Engineer: The target is a bacterial polyketide cyclase: MPHPVRTLTVNIERSCETVAVFLAEPLNFPAWATGLASGIAPGTQGSGAAPDEWIAEAPQGAVFVRFSPANPFGIADHWVRLPDDTVVYVPLRAMRNGSGTTVALTLFRLPGMDDAQFEADAQWVQRDLAKLKTVLESAAA

The starting nanobody, numbered sequentially along its chain, is: QVQLQESGGGLVQPGGSLRLSCAASGSISNFITAGWYRQPPGKQREWVATINSEGTTVYADSVKGRFAISRDNAKNTVYLQMNDLKPEDTAVYYCNALRDPSLSWGQGTQVTVSS

Predicted complex (target, then binder):
């Protein structure tokens, strides 16, 4: 049975190629994604990270993150592995929309999460997407 | 392809200051973002600061209040002013820039904070 879902969006007045390149660099996440990372770095031997995982400093503590491989479709999905080895799938997409981009992030309500927690997460994502817009936009030259 | 070259690194005592420069081979007026990153000894590269085309800045918590990123379009240069330096700031510092659609990296400059 599907879990409850929210897809949050923001429109960014930059080309989709530019937005996708920005999102494809994991080191850029702390510049906007405060709900995921105040810092991020590749995992190292002895850290508990798998070979393709990064370590993110999330608000509730360190987590592991796997990112989508390089692709031409604007896919910046990531998988967050929590300390109890639960894996949270976070679809994140940059989609061409006219001369700009729509960025979409999908949240699935985890088992045991109540509606208030889910809504709080959605509101945090909305703030982070607004920050992404601010980082990437400026007056056009 | 824009080419980026960092300079201004060196040896400094704790509490000291340095200004790093990231010189571009062409105009920076079309940089969507520019950023500074660092790789401490034996560690992986980490984000430090980002500036957008309007001058909006964001910083990693570890440097907020001590470091300032800026840009000078007339000189085609992005700067990182580093104040109140600490031993944990020792790293190779890299700049990058996003210019639609290219992301370019510099080669790095060494900063060493040692008593």
């Amino acid at each position: 049975m599907p879990h409850p879902v929210r897809t949050l969006t923001v429109n960014i007045e930059r080309s989709c190629e530019t937005v996708a390149v920005f999102l494809a660099e994991p080191l850029n996440f702390p510049a906007w994604a405060t709900g995921l990372a105040s810092g991020i770095a590749p995992g190292t031997q002895g850290s508990g990270a798998a070979p393709d995982e990064w370590i993110a400093e999330a608000p509730q503590g360190a987590v592991f993150v796997r990112f989508s491989p390089a692709n031409p479709f604007g896919i910046a999905d990531h998988w967050v592995r929590l300390p109890d080895d639960t894996v949270v799938y976070v679809p994140l997409r940059a989609m061409r929309n006219g001369s700009g981009t729509t960025v979409a992030l999908t949240l699935f309500r985890l088992p045991g999460m109540d509606d208030a927690q889910f809504e709080a997460d959605a509101q945090w994502v909305q703030r982070d997407l607004a920050k992404l817009k601010t980082v990437l936009e400026s007056a056009a030259a | 392809q824009v080419q980026l070259q960092e300079s201004g690194g060196g040896l400094v005592q704790p509490g000291g200051s340095l200004r790093l420069s990231c010189a571009a081979s062409g105009s920076i007026s079309n940089f969507i973002t520019a950023g500074w990153y660092r790789q401490p000894p034996g560690k992986q590269r980490e984000w430090v600061a980002t500036i957008n085309s309007e001058g909006t800045t964001v910083y990693a918590d570890s440097v907020k209040g001590r470091f300032a990123i800026s840009r000078d379009n007339a000189k085609n240069t992005v700067y990182l002013q580093m104040n109140d330096l600490k031993p944990e700031d020792t790293a190779v510092y890299y700049c990058n820039a996003l210019r639609d659609p290219s992301l370019s990296w510099g080669q790095g400059t060494q900063v060493t904070v040692s008593s």

Analyst: Every structure and outcome here comes from computer prediction, with nothing measured in a lab.

Engineer: The first design swaps the binder's Leu98 to Ala. This CDR3 leucine rests against the target's Thr18, Val21 and Phe22. Is the variant predicted to strengthen or weaken binding?

Analyst: Predicted to weaken it greatly, and no reliable binding arrangement emerges. Alanine is probably too short to cover that largely hydrophobic helix surface. The starting sequence remains our template, the best design so far, on which each swap is made.

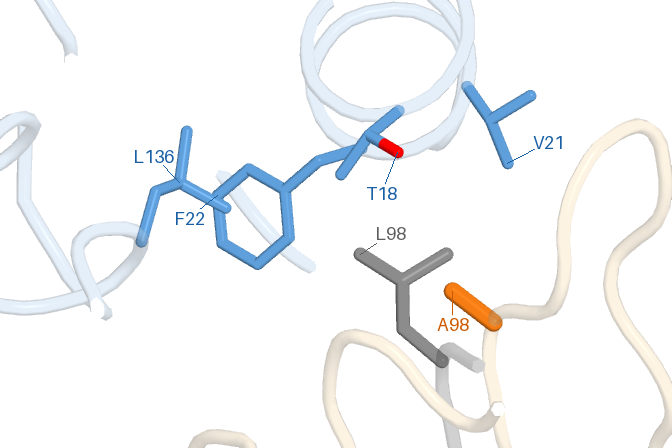
Leu98 to Ala beside target Thr18, Val21, Phe22 and Leu136, with the old side chain gray, the new one orange and target residues blue. Dashes in these pictures mark polar contacts in a single prediction; the text goes by what most predictions agree on, which may be fewer bonds.

Engineer: Take Asn30 to Asp in CDR1, where the asparagine has no consistent contact with the target. Is this predicted to be the better binder?

Analyst: Yes, predicted better, so Asp30 joins the template. It makes no lasting contact either, while the binder's Thr33 loses touch with target Phe22 and its Ser53 loses a hydrogen bond to target Ser138. The contacts don't explain the gain.

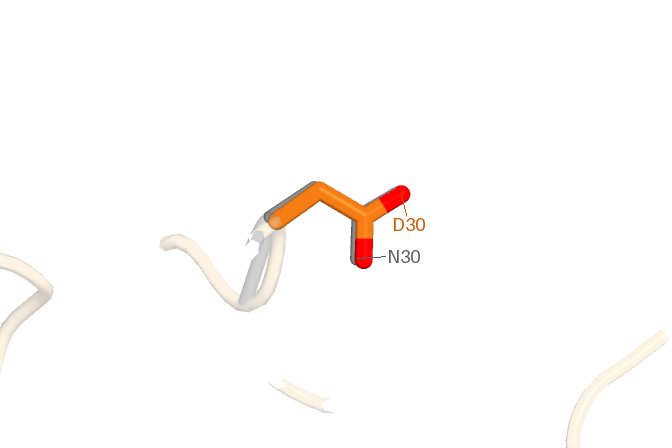
Asn30 to Asp, with no target residue near enough to draw.

Engineer: Ile32, also in CDR1, nestles against the target's Arg14, Thr18 and Leu136. Is Ile32 to Pro likely to harm binding?

Analyst: Yes, likely very harmful. Proline retains only the Arg14 contact. Its ring seems unable to reach Thr18 and Leu136, and it may also constrain the loop's backbone. Ile32 stays.

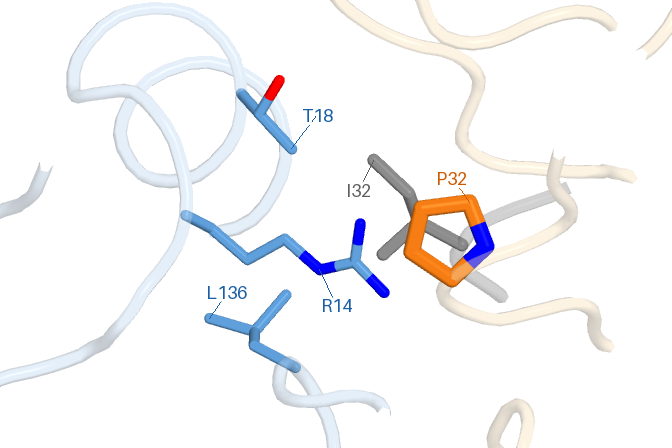
Ile32 to Pro, with target Arg14, Thr18 and Leu136.

Engineer: In CDR2, Ser53 hydrogen-bonds to the target's Arg14. Does Ser53 to Asn make a better binder?

Analyst: No, a worse one by prediction, so we keep serine. Asparagine still bonds to Arg14, so the contacts give no clear reason. Perhaps the small hydroxyl fits more comfortably than an amide.

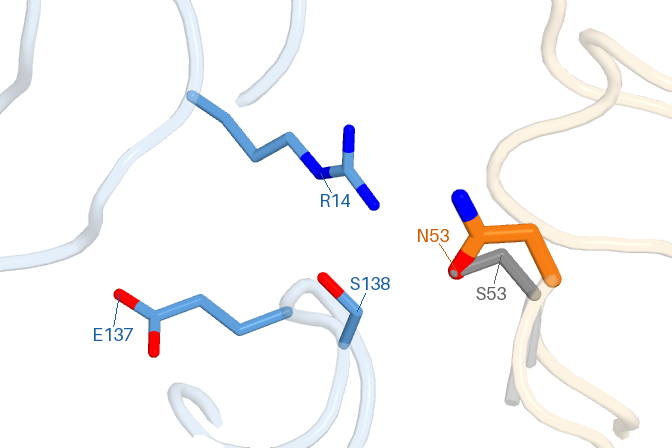
Ser53 to Asn, with target Arg14, Glu137 and Ser138.

Engineer: Leu103 in CDR3 lies against the target's Glu25. Is Leu103 to Met expected to strengthen or weaken binding?

Analyst: Neither; predicted binding stays about the same. Methionine keeps the Glu25 contact and also reaches target Val21. One flexible, nonpolar side chain apparently substitutes for another, with no net benefit from the extra reach. The template keeps leucine.

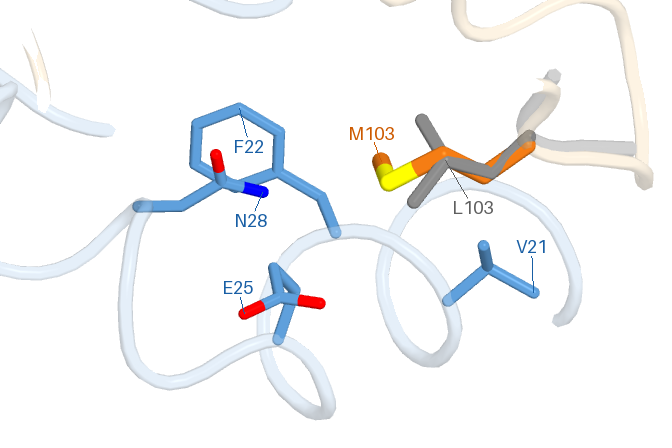
Leu103 to Met, with target Val21, Phe22, Glu25 and Asn28.

Engineer: Back at the binder's Ile32, with its contacts to target Arg14, Thr18 and Leu136, is Ile32 to Phe predicted to be the better binder?

Analyst: No, predicted far worse, with no dependable placement on the target. The aromatic ring may be too bulky. Together with proline, this suggests that the site needs isoleucine's particular size and shape, so it stays.

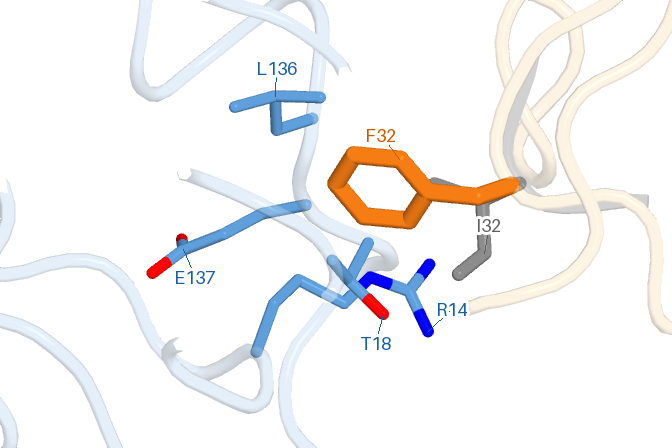
Ile32 to Phe overlaid on the template's pose, with target Arg14, Thr18, Leu136 and Glu137.

Engineer: Is Leu103 to His, replacing the leucine that touches target Glu25, likely to harm binding?

Analyst: Yes, likely very harmful, and the binder's position becomes uncertain. Histidine might seem a natural partner for glutamate, but leucine and methionine probably lie along the nonpolar part of Glu25, where a rigid, polar ring would fit poorly. Leu103 remains.

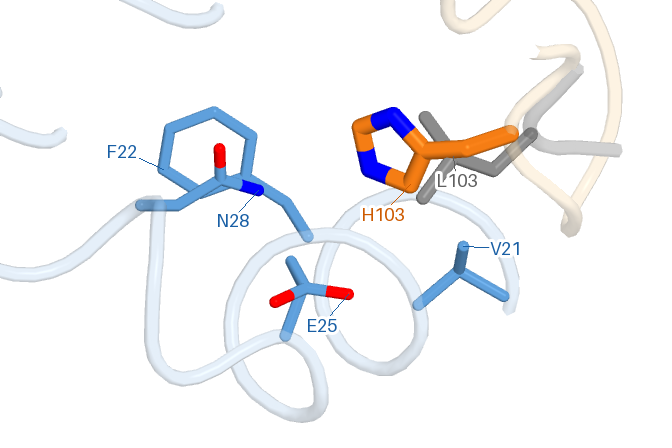
Leu103 to His overlaid on the template's pose, with target Val21, Phe22, Glu25 and Asn28.

Engineer: Pro101 in CDR3 leans on the target's Glu17. Does Pro101 to Gly make a better binder?

Analyst: Yes, the prediction says it does. The Glu17 contact gives way to a hydrogen bond between the glycine backbone and target Thr18. Glycine has a backbone NH, which proline lacks, and its flexibility may let the loop settle against the helix. The template now carries Asp30 and Gly101.

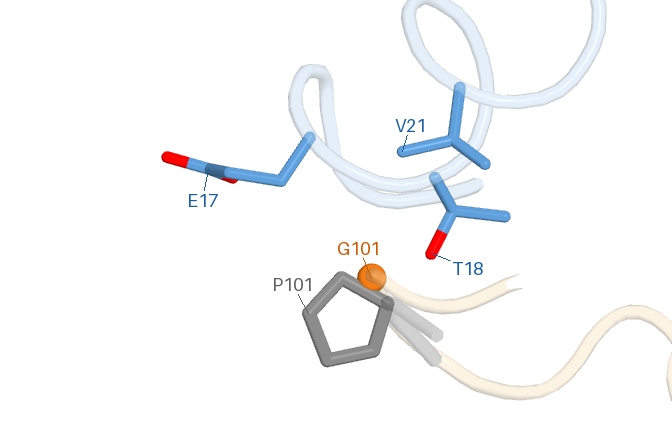
Pro101 to Gly, with target Glu17, Thr18 and Val21.

Engineer: With that backbone bond to target Thr18 in place, is Gly101 to Phe predicted to strengthen or weaken binding?

Analyst: Predicted to weaken it sharply, leaving no trustworthy model of the complex. Phenylalanine also has a backbone NH, so that alone is not enough. The loop probably runs too close to the helix for a large ring, or needs a bend that glycine makes easily. Gly101 stays.

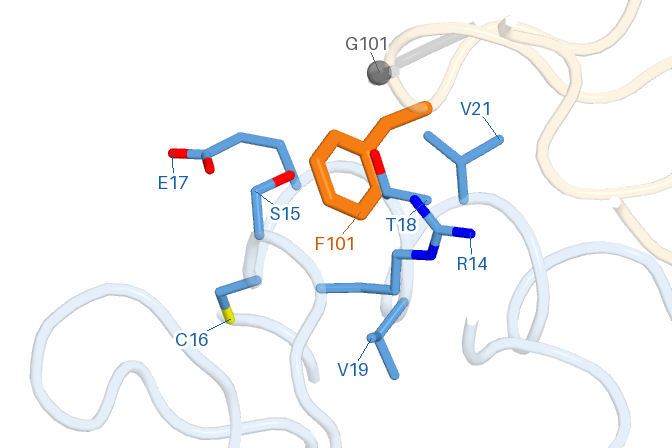
Gly101 to Phe overlaid on the template's pose, with target residues including Ser15, Glu17, Thr18 and Val21.

Engineer: Asn52 in CDR2 hydrogen-bonds to the backbone of the target's Thr134. Is Asn52 to Tyr predicted to be the better binder?

Analyst: No, predicted far worse, and the binder shifts. Tyrosine touches target Phe22, Asn28 and Ala31 and hydrogen-bonds to Asn28. Other contacts appear, including a backbone bond from binder Ser29 to target Ala140. However, binder Ile32 leaves target Arg14 and Thr18, and binder Tyr37 leaves target Leu27. The ring likely cannot fit asparagine's place, and the new contacts seem a poor trade. We keep Asn52.

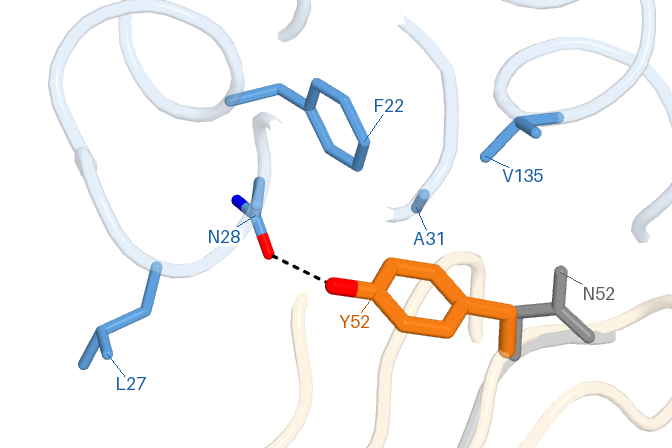
Asn52 to Tyr, with the old binder overlaid on the new pose beside target Phe22, Leu27, Asn28, Ala31 and Val135.

Engineer: In the current template, Thr33 of CDR1 sits against the target's Val135. Is Thr33 to Ile likely to harm binding?

Analyst: Yes, likely very harmful, so threonine stays. Isoleucine touches target Phe22 and Leu136 as well as Val135, but the binder's framework Trp105 loses contact with target Leu27. The added bulk may disturb how the binder sits, even among hydrophobic neighbours.

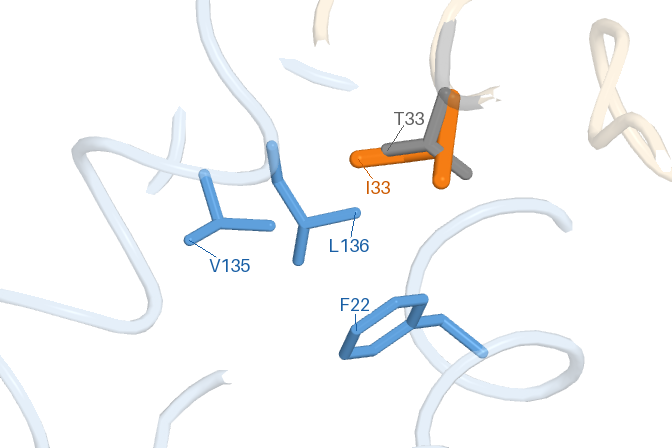
Thr33 to Ile, with target Phe22, Val135 and Leu136.

Engineer: Asp100 in CDR3 hydrogen-bonds to the target's Ser15 and Thr18. Does Asp100 to Asn make a better binder?

Analyst: No, a much worse one in the prediction, although asparagine bonds to the same residues. The contacts alone don't account for that. The negative charge may matter, since a carboxylate accepts hydrogen bonds from hydroxyls more strongly than an amide does. Asp100 is retained.

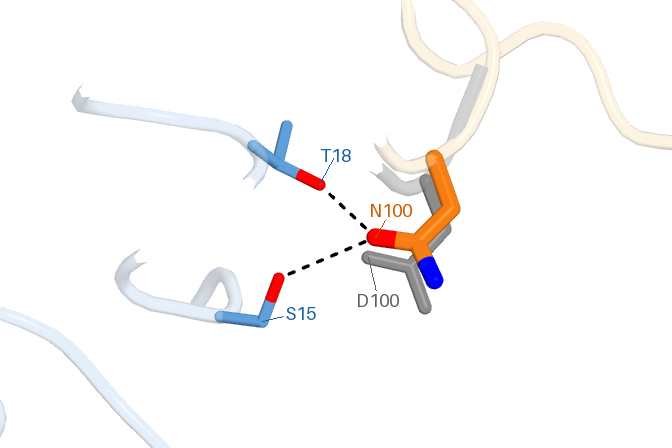
Asp100 to Asn, with target Ser15 and Thr18.

Engineer: What about Thr33 to Gly, at the binder's contact with target Val135? Is it expected to strengthen or weaken binding?

Analyst: Expected to weaken it greatly. Glycine has no persistent contact with the target, and may leave a gap or loosen the loop. With both a larger and a smaller residue faring badly, threonine seems to match the space, and it remains.

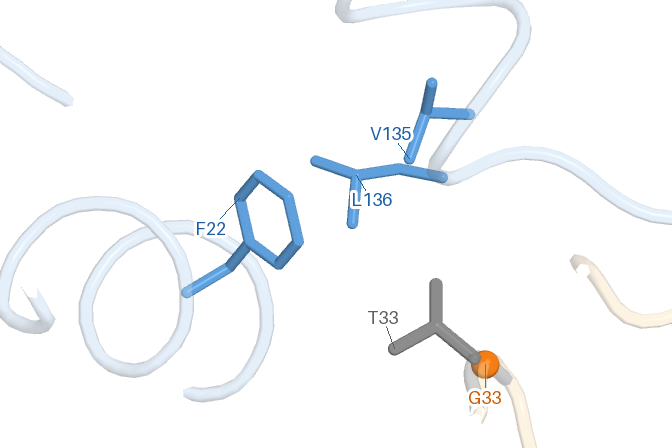
Thr33 to Gly, with target Phe22, Val135 and Leu136.

Engineer: Asp100 to Ser changes the partner of target Ser15 and Thr18 again. Is this predicted to be the better binder?

Analyst: No, predicted far worse, with no convincing docked position. Serine is shorter and, like asparagine, uncharged. That supports the idea that this site needs the carboxylate, so the template is unchanged.

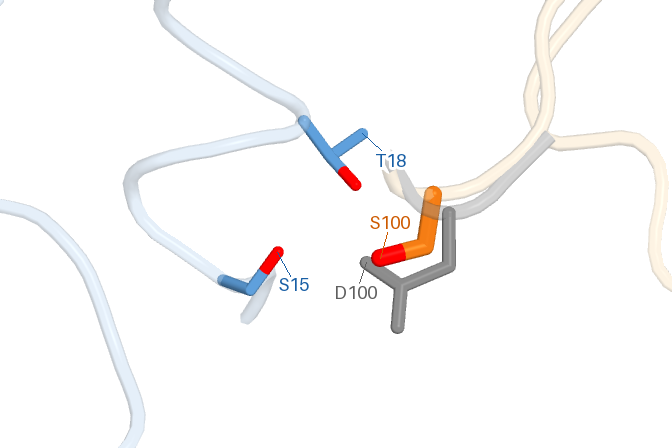
Asp100 to Ser overlaid on the template's pose, with target Ser15 and Thr18.

Engineer: Is Asn52 to Asp, at the binder's hydrogen bond to the target's Thr134 backbone, likely to harm binding?

Analyst: Yes, likely very harmful, and the binding geometry is left in doubt. Aspartate has nearly the same shape but lacks the amide NH2, which probably donates to a backbone carbonyl. It would also bring negative charge near target Glu137. Asn52 holds its place.

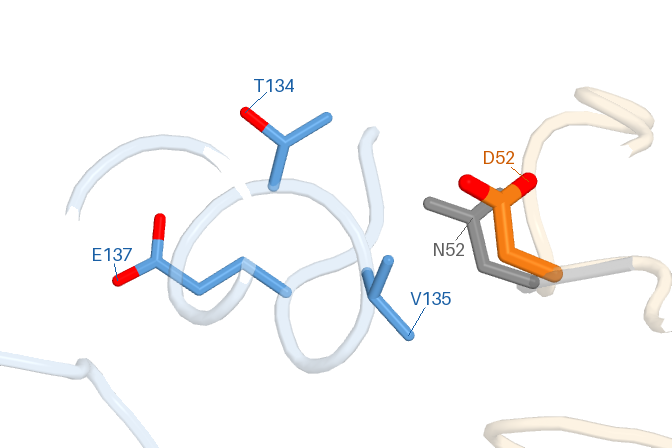
Asn52 to Asp, with target Thr134, Val135 and Glu137.

Engineer: Glu54 in CDR2 touches the target's Ser138 and Ala139 and hydrogen-bonds to the Ala139 backbone. Does Glu54 to Gly make a better binder?

Analyst: Yes, it is predicted to, and Gly54 enters the template. Glycine only grazes those residues and the hydrogen bond is gone, so the contacts don't explain the improvement. Glycine may ease the CDR2 turn, or removing a negative charge near target Glu137 may help.

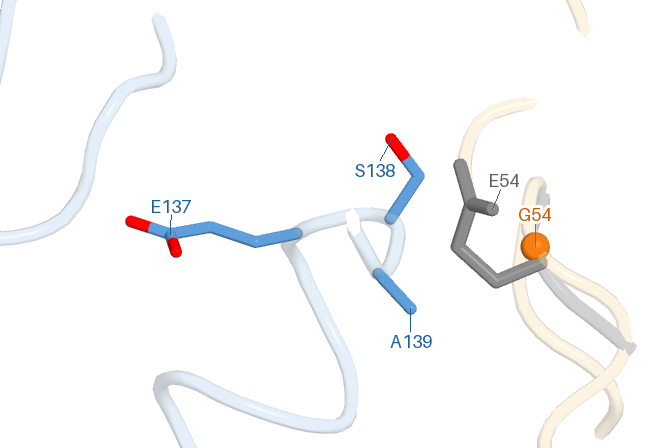
Glu54 to Gly, with target Glu137, Ser138 and Ala139.

Engineer: Asn52 now bonds to the backbone of target Thr134 and Glu137 and touches Val135. Is Asn52 to Gln predicted to strengthen or weaken binding?

Analyst: Predicted to weaken it severely, and the binder finds no well-defined seat. Glutamine keeps the amide, but its extra carbon probably carries that group out of position. Taken with tyrosine and aspartate, this suggests that both length and hydrogen-bond donation matter. Asn52 stays.

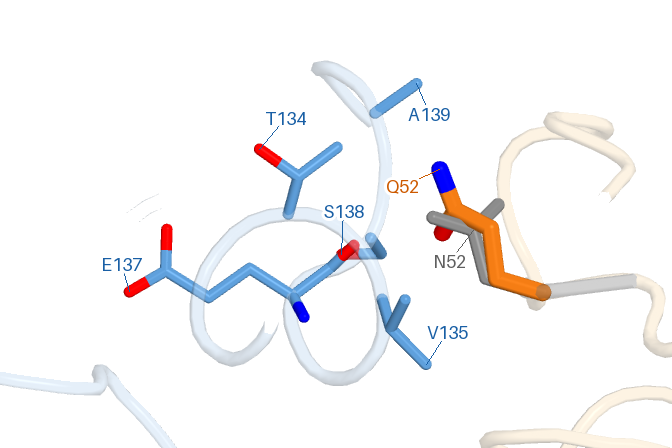
Asn52 to Gln, with target Thr134, Val135, Glu137, Ser138 and Ala139.

Engineer: Which design comes out best overall?

Analyst: The one combining Asn30 to Asp, Glu54 to Gly and Pro101 to Gly. It is predicted to bind far better than the starting nanobody, with a confidently modelled interface.

Its sequence is: QVQLQESGGGLVQPGGSLRLSCAASGSISDFITAGWYRQPPGKQREWVATINSGGTTVYADSVKGRFAISRDNAKNTVYLQMNDLKPEDTAVYYCNALRDGSLSWGQGTQVTVSS

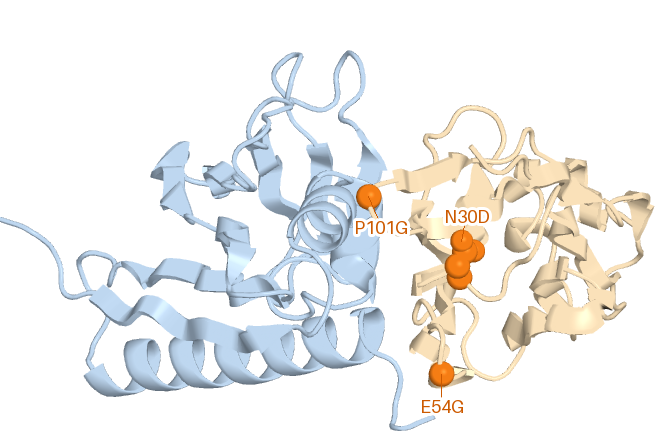
The whole final complex, with the target pale blue, the binder pale orange and side chains that differ from the start as orange spheres.

Engineer: What does this target want from a binder?

Analyst: The predictions favor closely fitted side chains against its helices: the binder's Leu98 on target Thr18, Val21 and Phe22, Ile32 on Arg14, Thr18 and Leu136, and Thr33 on Val135. Beside target Glu25, binder position 103 takes leucine or methionine about equally.

The favored polar residues are equally specific: a charged Asp100 for target Ser15 and Thr18, the short amide of Asn52 for the Thr134 and Glu137 backbone, and a small Ser53 for Arg14. Glycine is preferred at binder positions 54 and 101, and aspartate at 30 for unclear reasons. The binder's framework residues Tyr37, Gln44, Arg45, Trp47 and Trp105, along with Val58 in CDR2, also meet the target, largely around Leu27 to Ala31, but no swap tests them.

The predictions argue against large rings at binder positions 32, 52 and 101, histidine at 103, proline at 32, shrinking Leu98 and resizing Thr33. They also disfavor changing Asn52 or Asp100, even to a close chemical relative.